The starting design was a 113-residue nanobody set against 2'-deoxynucleoside 5'-phosphate N-hydrolase 1 from Candidatus Thorarchaeota, or possibly one domain of that protein. Its poses and all the binding effects below were predicted from computer-built interfaces, and none was measured. Numbering runs sequentially along each chain, without an antibody scheme.

Target: MKKARIYWANALFSDADRKFNEVSVERVRAEGHTIFLPQEAFKDDADPTNEEIFRIDTQDLQSSDIVVACLDQFPIDSGVACEIGVAYASSIPVIGLYTDIRSNRKGPGRMYKNQYVLGAIEVNGEIVESIEELIKAIPKYL

Starting nanobody: EVQLVESGGGVVQPGGSLRLSCVASRIRVSLSTQAWYRQTPGNQRDWLATILLRGRTGYADSVKGRFTVSRDNAKNTVYLQMNSLRPEDTALYYCRDNLYKYWGQGTLVTVSS

The two are predicted to dock like this:
């Protein structure tokens, strides 16, 4: 199995966000993939500027084979949406991770997600509904 | 409406070769990612090969080295060149564009001696 360098795009504001990222990333790392997780990138006492955050995150994103983008927030987190756009422009495939059980995952669920953002994923990637599906999808985009 | 139409299947002896075609209409294959899948009766569709937006390709282990995916933008067509065919390659073969999630009729490949 080919191993990927992955940029993990998700919100990191609440304890729940950070714990989800931790657990999910560890599951994917167990398959042998390398993951850049933004919440690990800055030391606890760092106070980076907006420009520093953007440059560091974008540099790692642009050196990645795949971006994994969590779509569970309503609306999709603005930082995540921006990272999806950068990935598209950089020709890096995106696998969208949508674990929210409240919506129609395969159809009109677009009423709850911005269509332009979803299109930017789907032109060069796919949307999956679990970590298990994510792990299976990764080889398709290497 | 978008269509992708598979063709080029047939009957071939083990060790033989076939080239499958997937002709697209109402989309440009150069602006998206396409993939080939195959299906045997009673089983899920198996991923075989992907050609990404800028032409990078990836393959399932079962076909790596034997199958090659390619894209001809002028003909708006995606190909699967299948070499060194084996009886276990017998299946219905589908192409798919990542934006258009419909499955067509597919094209049947039968490998038998």

The nanobody sat across two neighbouring stretches of the target: Glu122 to Gly125, where a helix runs into a strand, and the chain's end, Pro139 to Leu142. On the first, Ser32 and Thr33 of CDR1 hydrogen-bonded to the target's backbone, while CDR3 supplied Leu99 and Lys101. On the second, framework Trp47 lay against the target's Pro139 and Lys140, with Thr50, Leu52 and Arg56 of CDR2 alongside. The binder's Asn98 bridged the stretches through hydrogen bonds to Gly125 and Tyr141, and its Arg54 reached out to Ser91.

Each variant carried one swap and was compared with the template, meaning the best design up to that point.

The first variant changed threonine 33 to serine. This CDR1 residue had shared a backbone-to-backbone hydrogen bond with the target's Val123 and also bonded to Asn124. The variant was predicted to bind worse, and its position on the target was uncertain. Serine keeps the hydroxyl but lacks threonine's methyl group, which may have helped hold the residue in a shape suited to those bonds.

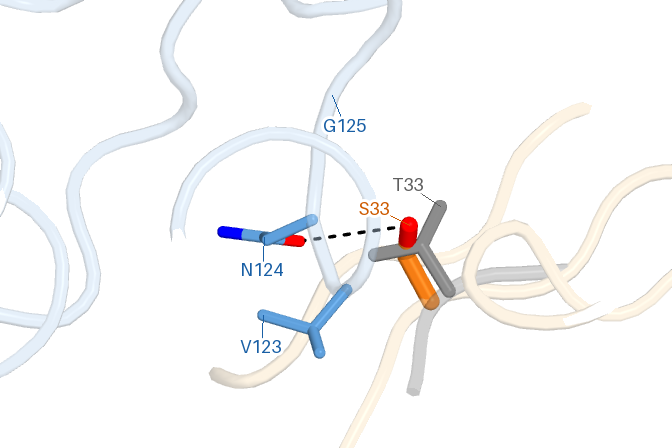
Threonine 33 to serine beside the target's Val123, Asn124 and Gly125, with the old side chain gray, the new one orange and target residues blue. Dashes in these pictures mark polar contacts in a single prediction; some don't hold up in repeat predictions, and the text doesn't count them.

In CDR3, leucine 99 to lysine replaced a side chain that rested against the target's Glu122 and Val123. Predicted affinity was lower, and no dependable pose emerged. A lysine might seem a natural partner for the glutamate, but this spot probably called for a compact, nonpolar shape to cover the valine and the glutamate's carbon stem.

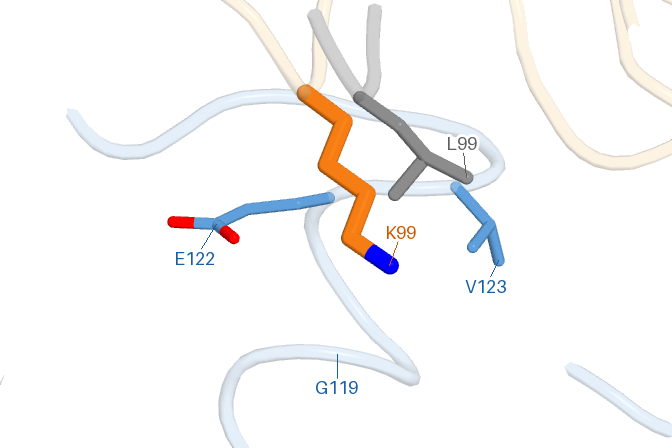
Leucine 99 to lysine, with the target's Gly119, Glu122 and Val123.

Threonine 50 to alanine altered a CDR2 residue that hydrogen-bonded to the backbone of the target's Lys140. The swap was expected to hurt, and the variant could not be placed reliably. Alanine has no hydroxyl, so a likely cost was the loss of that tie near the end of the target chain.

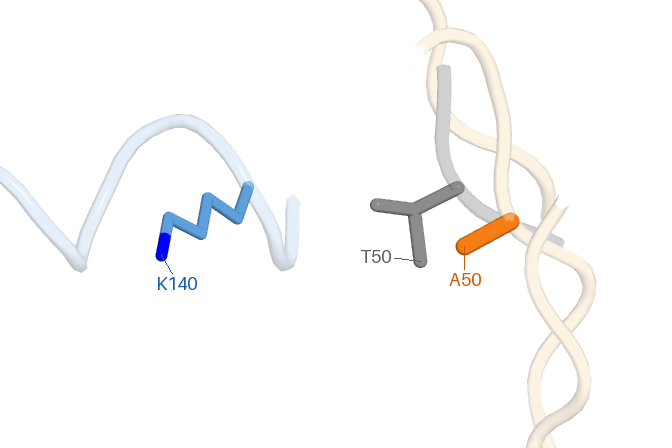
Threonine 50 to alanine, with the target's Lys140.

Back in CDR1, leucine 31 to lysine changed a residue that only grazed the target's Val123. This variant came out ahead in the prediction and became the template. Lysine was just as peripheral, so the contacts did not explain the gain. A charged side chain may simply have suited a position facing mostly toward water.

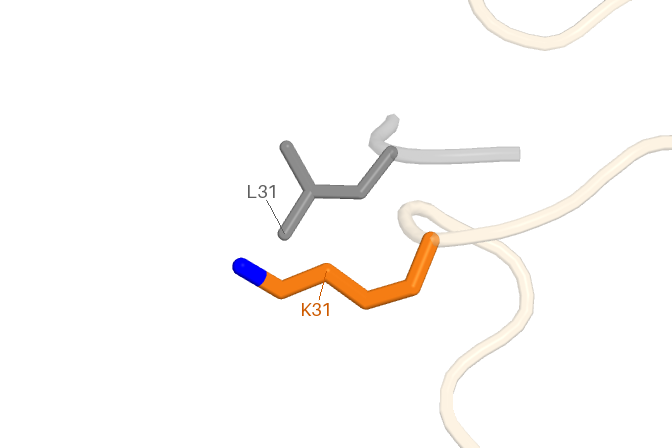
Leucine 31 to lysine, with no target residue near enough to be drawn.

Lysine 101 to leucine acted on the CDR3 residue that formed a salt bridge with the target's Glu122. The result was a large predicted loss, with no trustworthy binding position. Leucine cannot pair with a carboxylate, which suggests that the charge pair was an important anchor on this side of the interface.

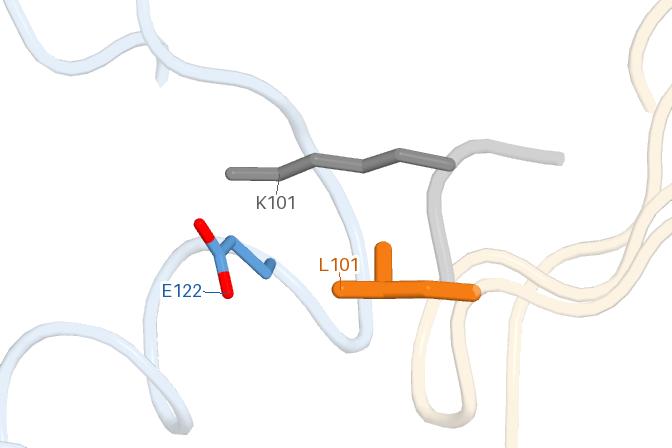
Lysine 101 to leucine, with the target's Glu122.

Threonine 57 to glycine involved a CDR2 residue in only faint contact with the target's Leu142. The variant was predicted to bind far worse, and its placement was unresolved. So light a contact hardly accounts for that. Threonine favors extended backbone and glycine loosens it, so the swap may have unsettled the segment that presents the binder's Arg56.

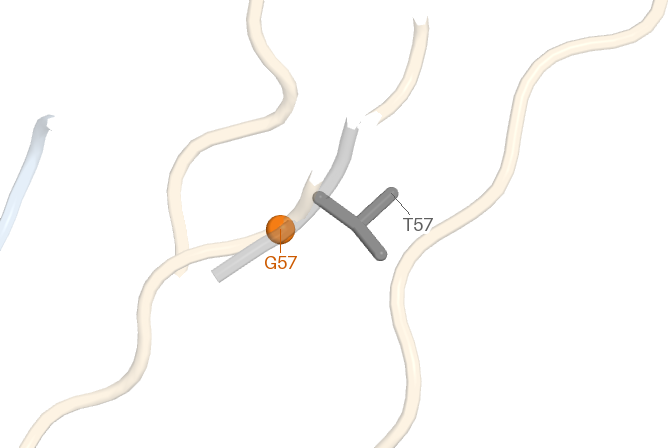
Threonine 57 to glycine, with no target residue within drawing range.

Also in CDR2, leucine 52 to isoleucine reshaped the side chain lying against the target's Tyr141. Predicted affinity was much lower, and there was no reliable pose to inspect. The two amino acids are equal in size and similarly oily, but isoleucine branches closer to the backbone. The fit against the tyrosine ring apparently depended on leucine's particular shape.

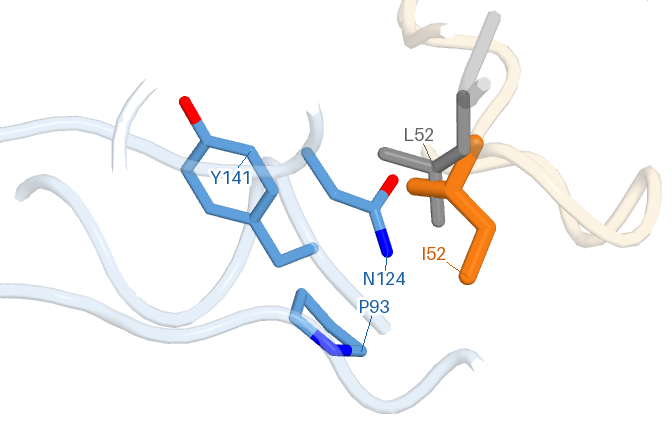
Leucine 52 to isoleucine, with the target's Pro93, Asn124 and Tyr141.

Next door came leucine 53 to phenylalanine. The leucine had leaned on the target's Asn124 and hydrogen-bonded to it through its own backbone. This variant fell far behind in the prediction and found no convincing position. Phenylalanine could in principle make the same backbone bond, but its rigid ring may have been too bulky to let the loop come close enough.

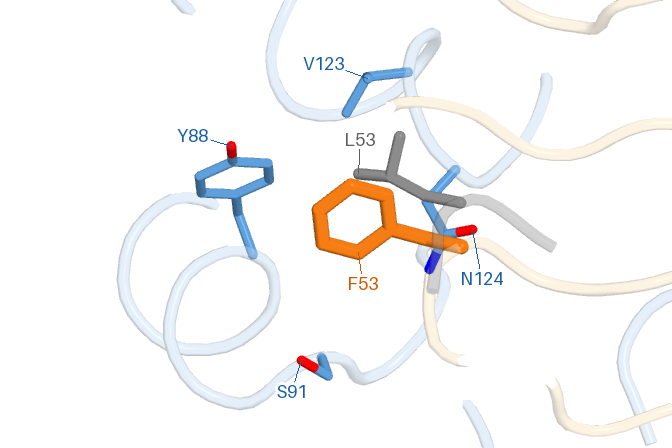
Leucine 53 to phenylalanine, with the target's Tyr88, Ser91, Val123 and Asn124.

Serine 32 to glycine removed a small CDR1 side chain. Although the serine had bonded to the backbone of the target's Val123 in the starting design, in the current template it merely brushed that residue. The swap brought a predicted gain and was carried forward with Lys31. Glycine's contact with Val123 was equally light. Its small size or backbone freedom may have let neighbouring Thr33 settle more comfortably against the target.

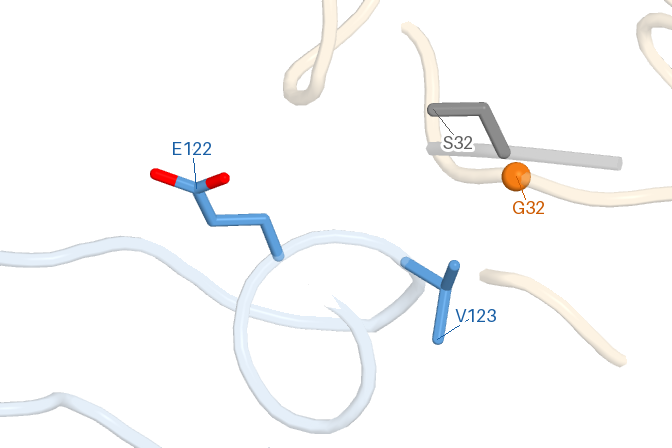
Serine 32 to glycine, with the target's Glu122 and Val123.

With leucine 99 to tyrosine, an aromatic ring took the place of the side chain covering the target's Glu122 and Val123. The variant was predicted to bind much worse. Tyrosine still lay against Glu122 but no longer against Val123. The larger, flatter group seemed unable to reproduce leucine's fit, giving up the more hydrophobic partner.

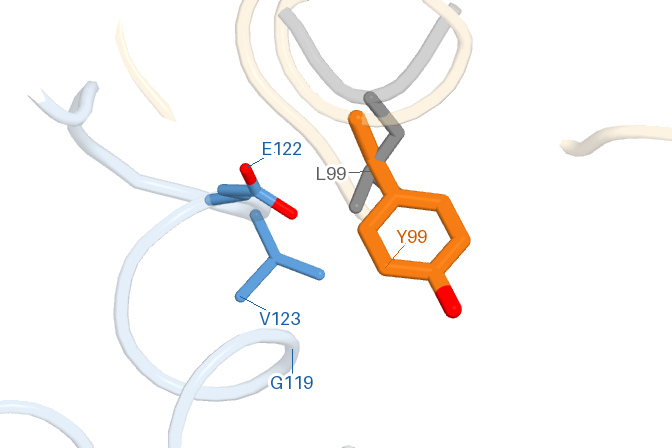
Leucine 99 to tyrosine, with the target's Gly119, Glu122 and Val123.

Leucine 99 to glycine stripped that same side chain from the target's Glu122 and Val123 altogether. It came out behind in the prediction, leaving just a trace of contact with Glu122. Lysine, tyrosine and glycine had now all trailed leucine, pointing to a need for a medium-sized nonpolar group. Leaving the space empty appeared less costly than filling it with tyrosine.

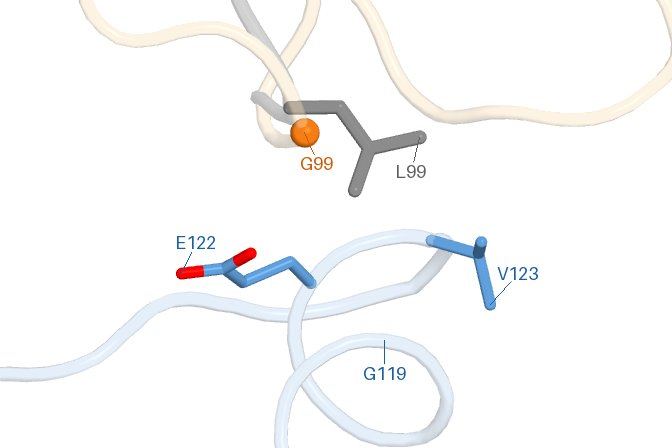
Leucine 99 to glycine, with the target's Gly119, Glu122 and Val123.

Glycine 58 to alanine added a methyl group to a CDR2 position that just skimmed the target's Leu142. Predicted affinity was higher, and Ala58 joined Lys31 and Gly32 in the template. The alanine made light contact along the target's Pro139, Lys140, Tyr141 and Leu142. It may have filled a small gap there, or steadied the binder's backbone, since alanine is less flexible than glycine.

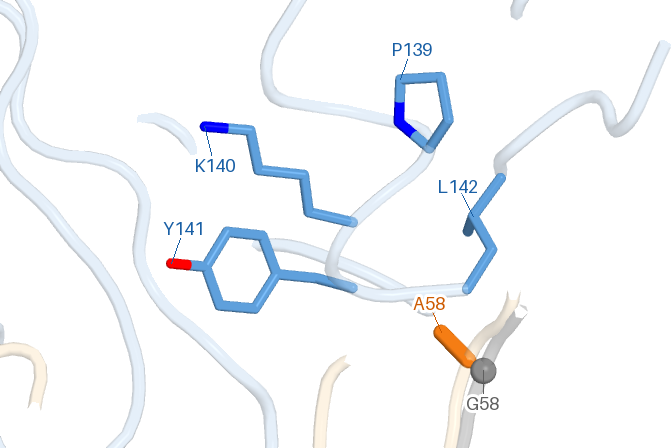
Glycine 58 to alanine, with the target's Pro139, Lys140, Tyr141 and Leu142.

Alanine 58 to asparagine then put a larger, polar group in place of the methyl that grazed the target's Pro139 through Leu142. The outcome was a predicted loss. Yet asparagine hydrogen-bonded to the target's Lys2 and to the backbone of Pro139, and pressed against Leu142. Those bonds may not have repaid the cost of taking an amide out of water and fitting it into a tight space. A richer set of contacts did not guarantee a better prediction.

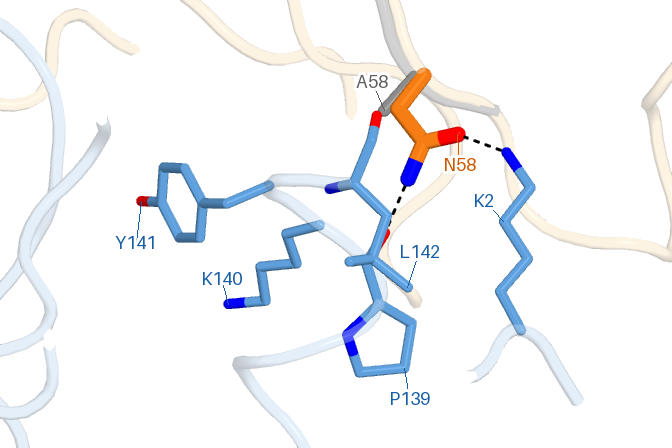
Alanine 58 to asparagine, with the target's Lys2, Pro139, Lys140, Tyr141 and Leu142.

Lysine 31 to methionine exchanged the charged residue at the fringe of the target's Val123 for a neutral one of similar length. The swap was expected to hurt. Methionine kept the same marginal contact, so the interface again offered no direct explanation. With both leucine and methionine behind lysine, the position seemed to prefer charge or polarity to an oily side chain.

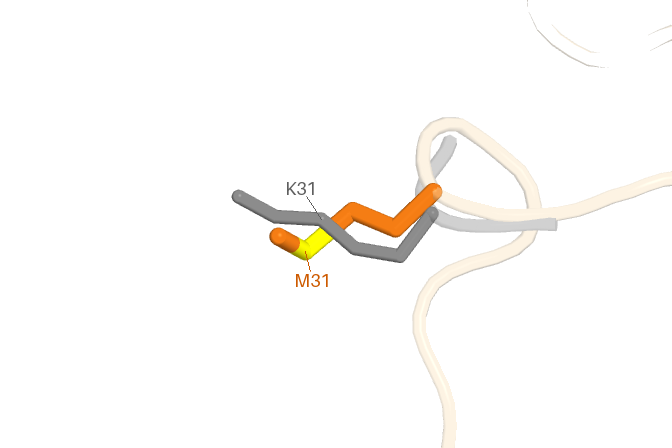
Lysine 31 to methionine, with no target residue close enough to appear.

Leucine 52 to phenylalanine offered a ring where the leucine met the target's Tyr141. This variant was predicted to bind far worse, and how it would sit remained unclear. Aromatic rings can stack well, but only given room and a suitable angle. Together with the isoleucine result, this suggested a closely fitted site where hydrophobicity alone was not enough.

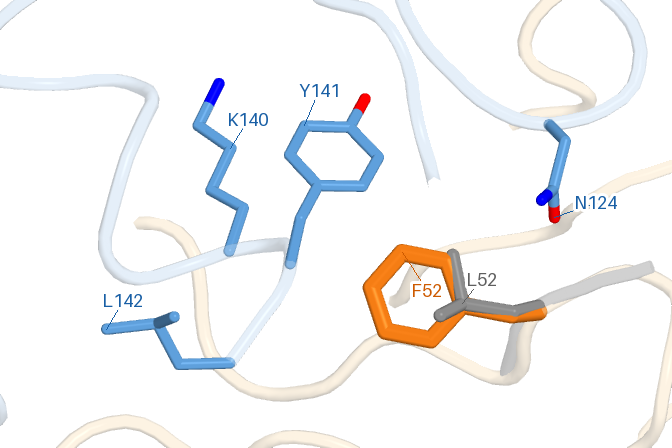
Leucine 52 to phenylalanine laid onto the template's pose, with the target's Asn124, Lys140, Tyr141 and Leu142.

Glycine 32 to methionine placed a long side chain at a position that only brushed the target's Val123. A large predicted loss followed. Methionine gained no real contact, remaining at the edge of Val123. Its bulk may instead have strained CDR1 right beside the hydrogen bonds made by Thr33.

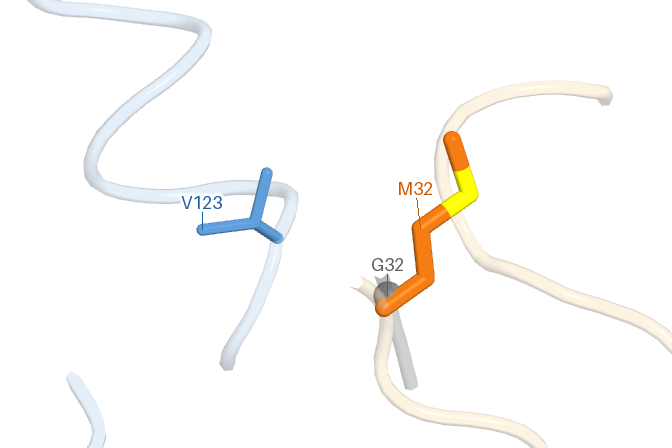
Glycine 32 to methionine, with the target's Val123.

Glycine 32 to alanine added just a methyl group at the same glancing contact with the target's Val123. Predicted affinity was lower, though the drop was smaller than with methionine, and the contact stayed as faint as before. Serine, alanine and methionine all trailed glycine, consistent with a position that had little room or needed glycine's backbone freedom.

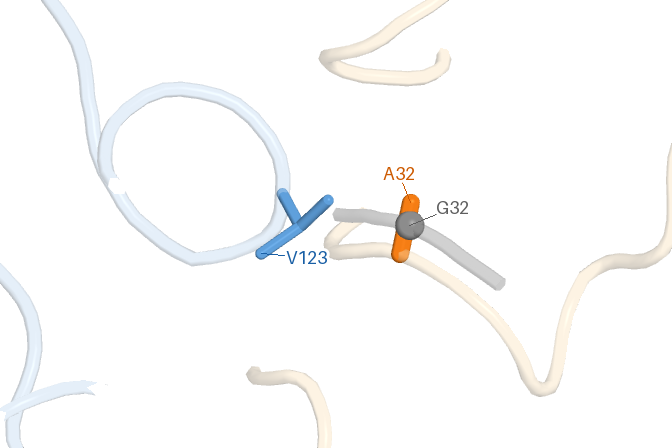
Glycine 32 to alanine, with the target's Val123.

The best design overall carried three swaps: leucine 31 to lysine, serine 32 to glycine and glycine 58 to alanine. It was predicted to bind far better than the starting nanobody, with a confidently modelled interface.

Final nanobody: EVQLVESGGGVVQPGGSLRLSCVASRIRVSKGTQAWYRQTPGNQRDWLATILLRGRTAYADSVKGRFTVSRDNAKNTVYLQMNSLRPEDTALYYCRDNLYKYWGQGTLVTVSS

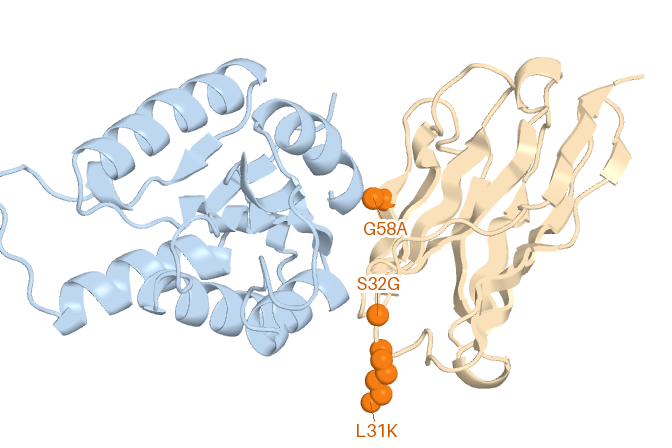
The whole final complex, with the target pale blue, the nanobody pale orange and the side chains that differ from the start as orange spheres.

Most of the original contacts persisted. The binder's Thr33 now bonded to the backbone of Val123 in place of Asn124, and Leu53 also rested on the target's Tyr88. Framework Lys64 lay near the target's Lys2, a potentially repulsive pairing that no variant addressed.

For this target, the predictions favored preserving the central contacts and adjusting their margins. Around the target's Glu122 to Asn124, that meant a positive charge at binder position 101, a medium-sized nonpolar leucine at 99, threonine at 33 and leucine at 53. At the target's Lys140 and Tyr141, it meant a hydrogen-bonding threonine at 50 and leucine's exact shape at 52, with threonine retained at 57. The binder's Trp47, Arg54, Arg56 and Asn98 also carried the interface, but were never varied. At the margins, the predictions preferred lysine at 31, glycine at 32 and a small alanine at 58. They argued against aromatic rings at 52, 53 or 99, oily residues at 31, added bulk at 32 and a larger polar group at 58, and above all against assuming that a conservative swap or an extra hydrogen bond would be harmless.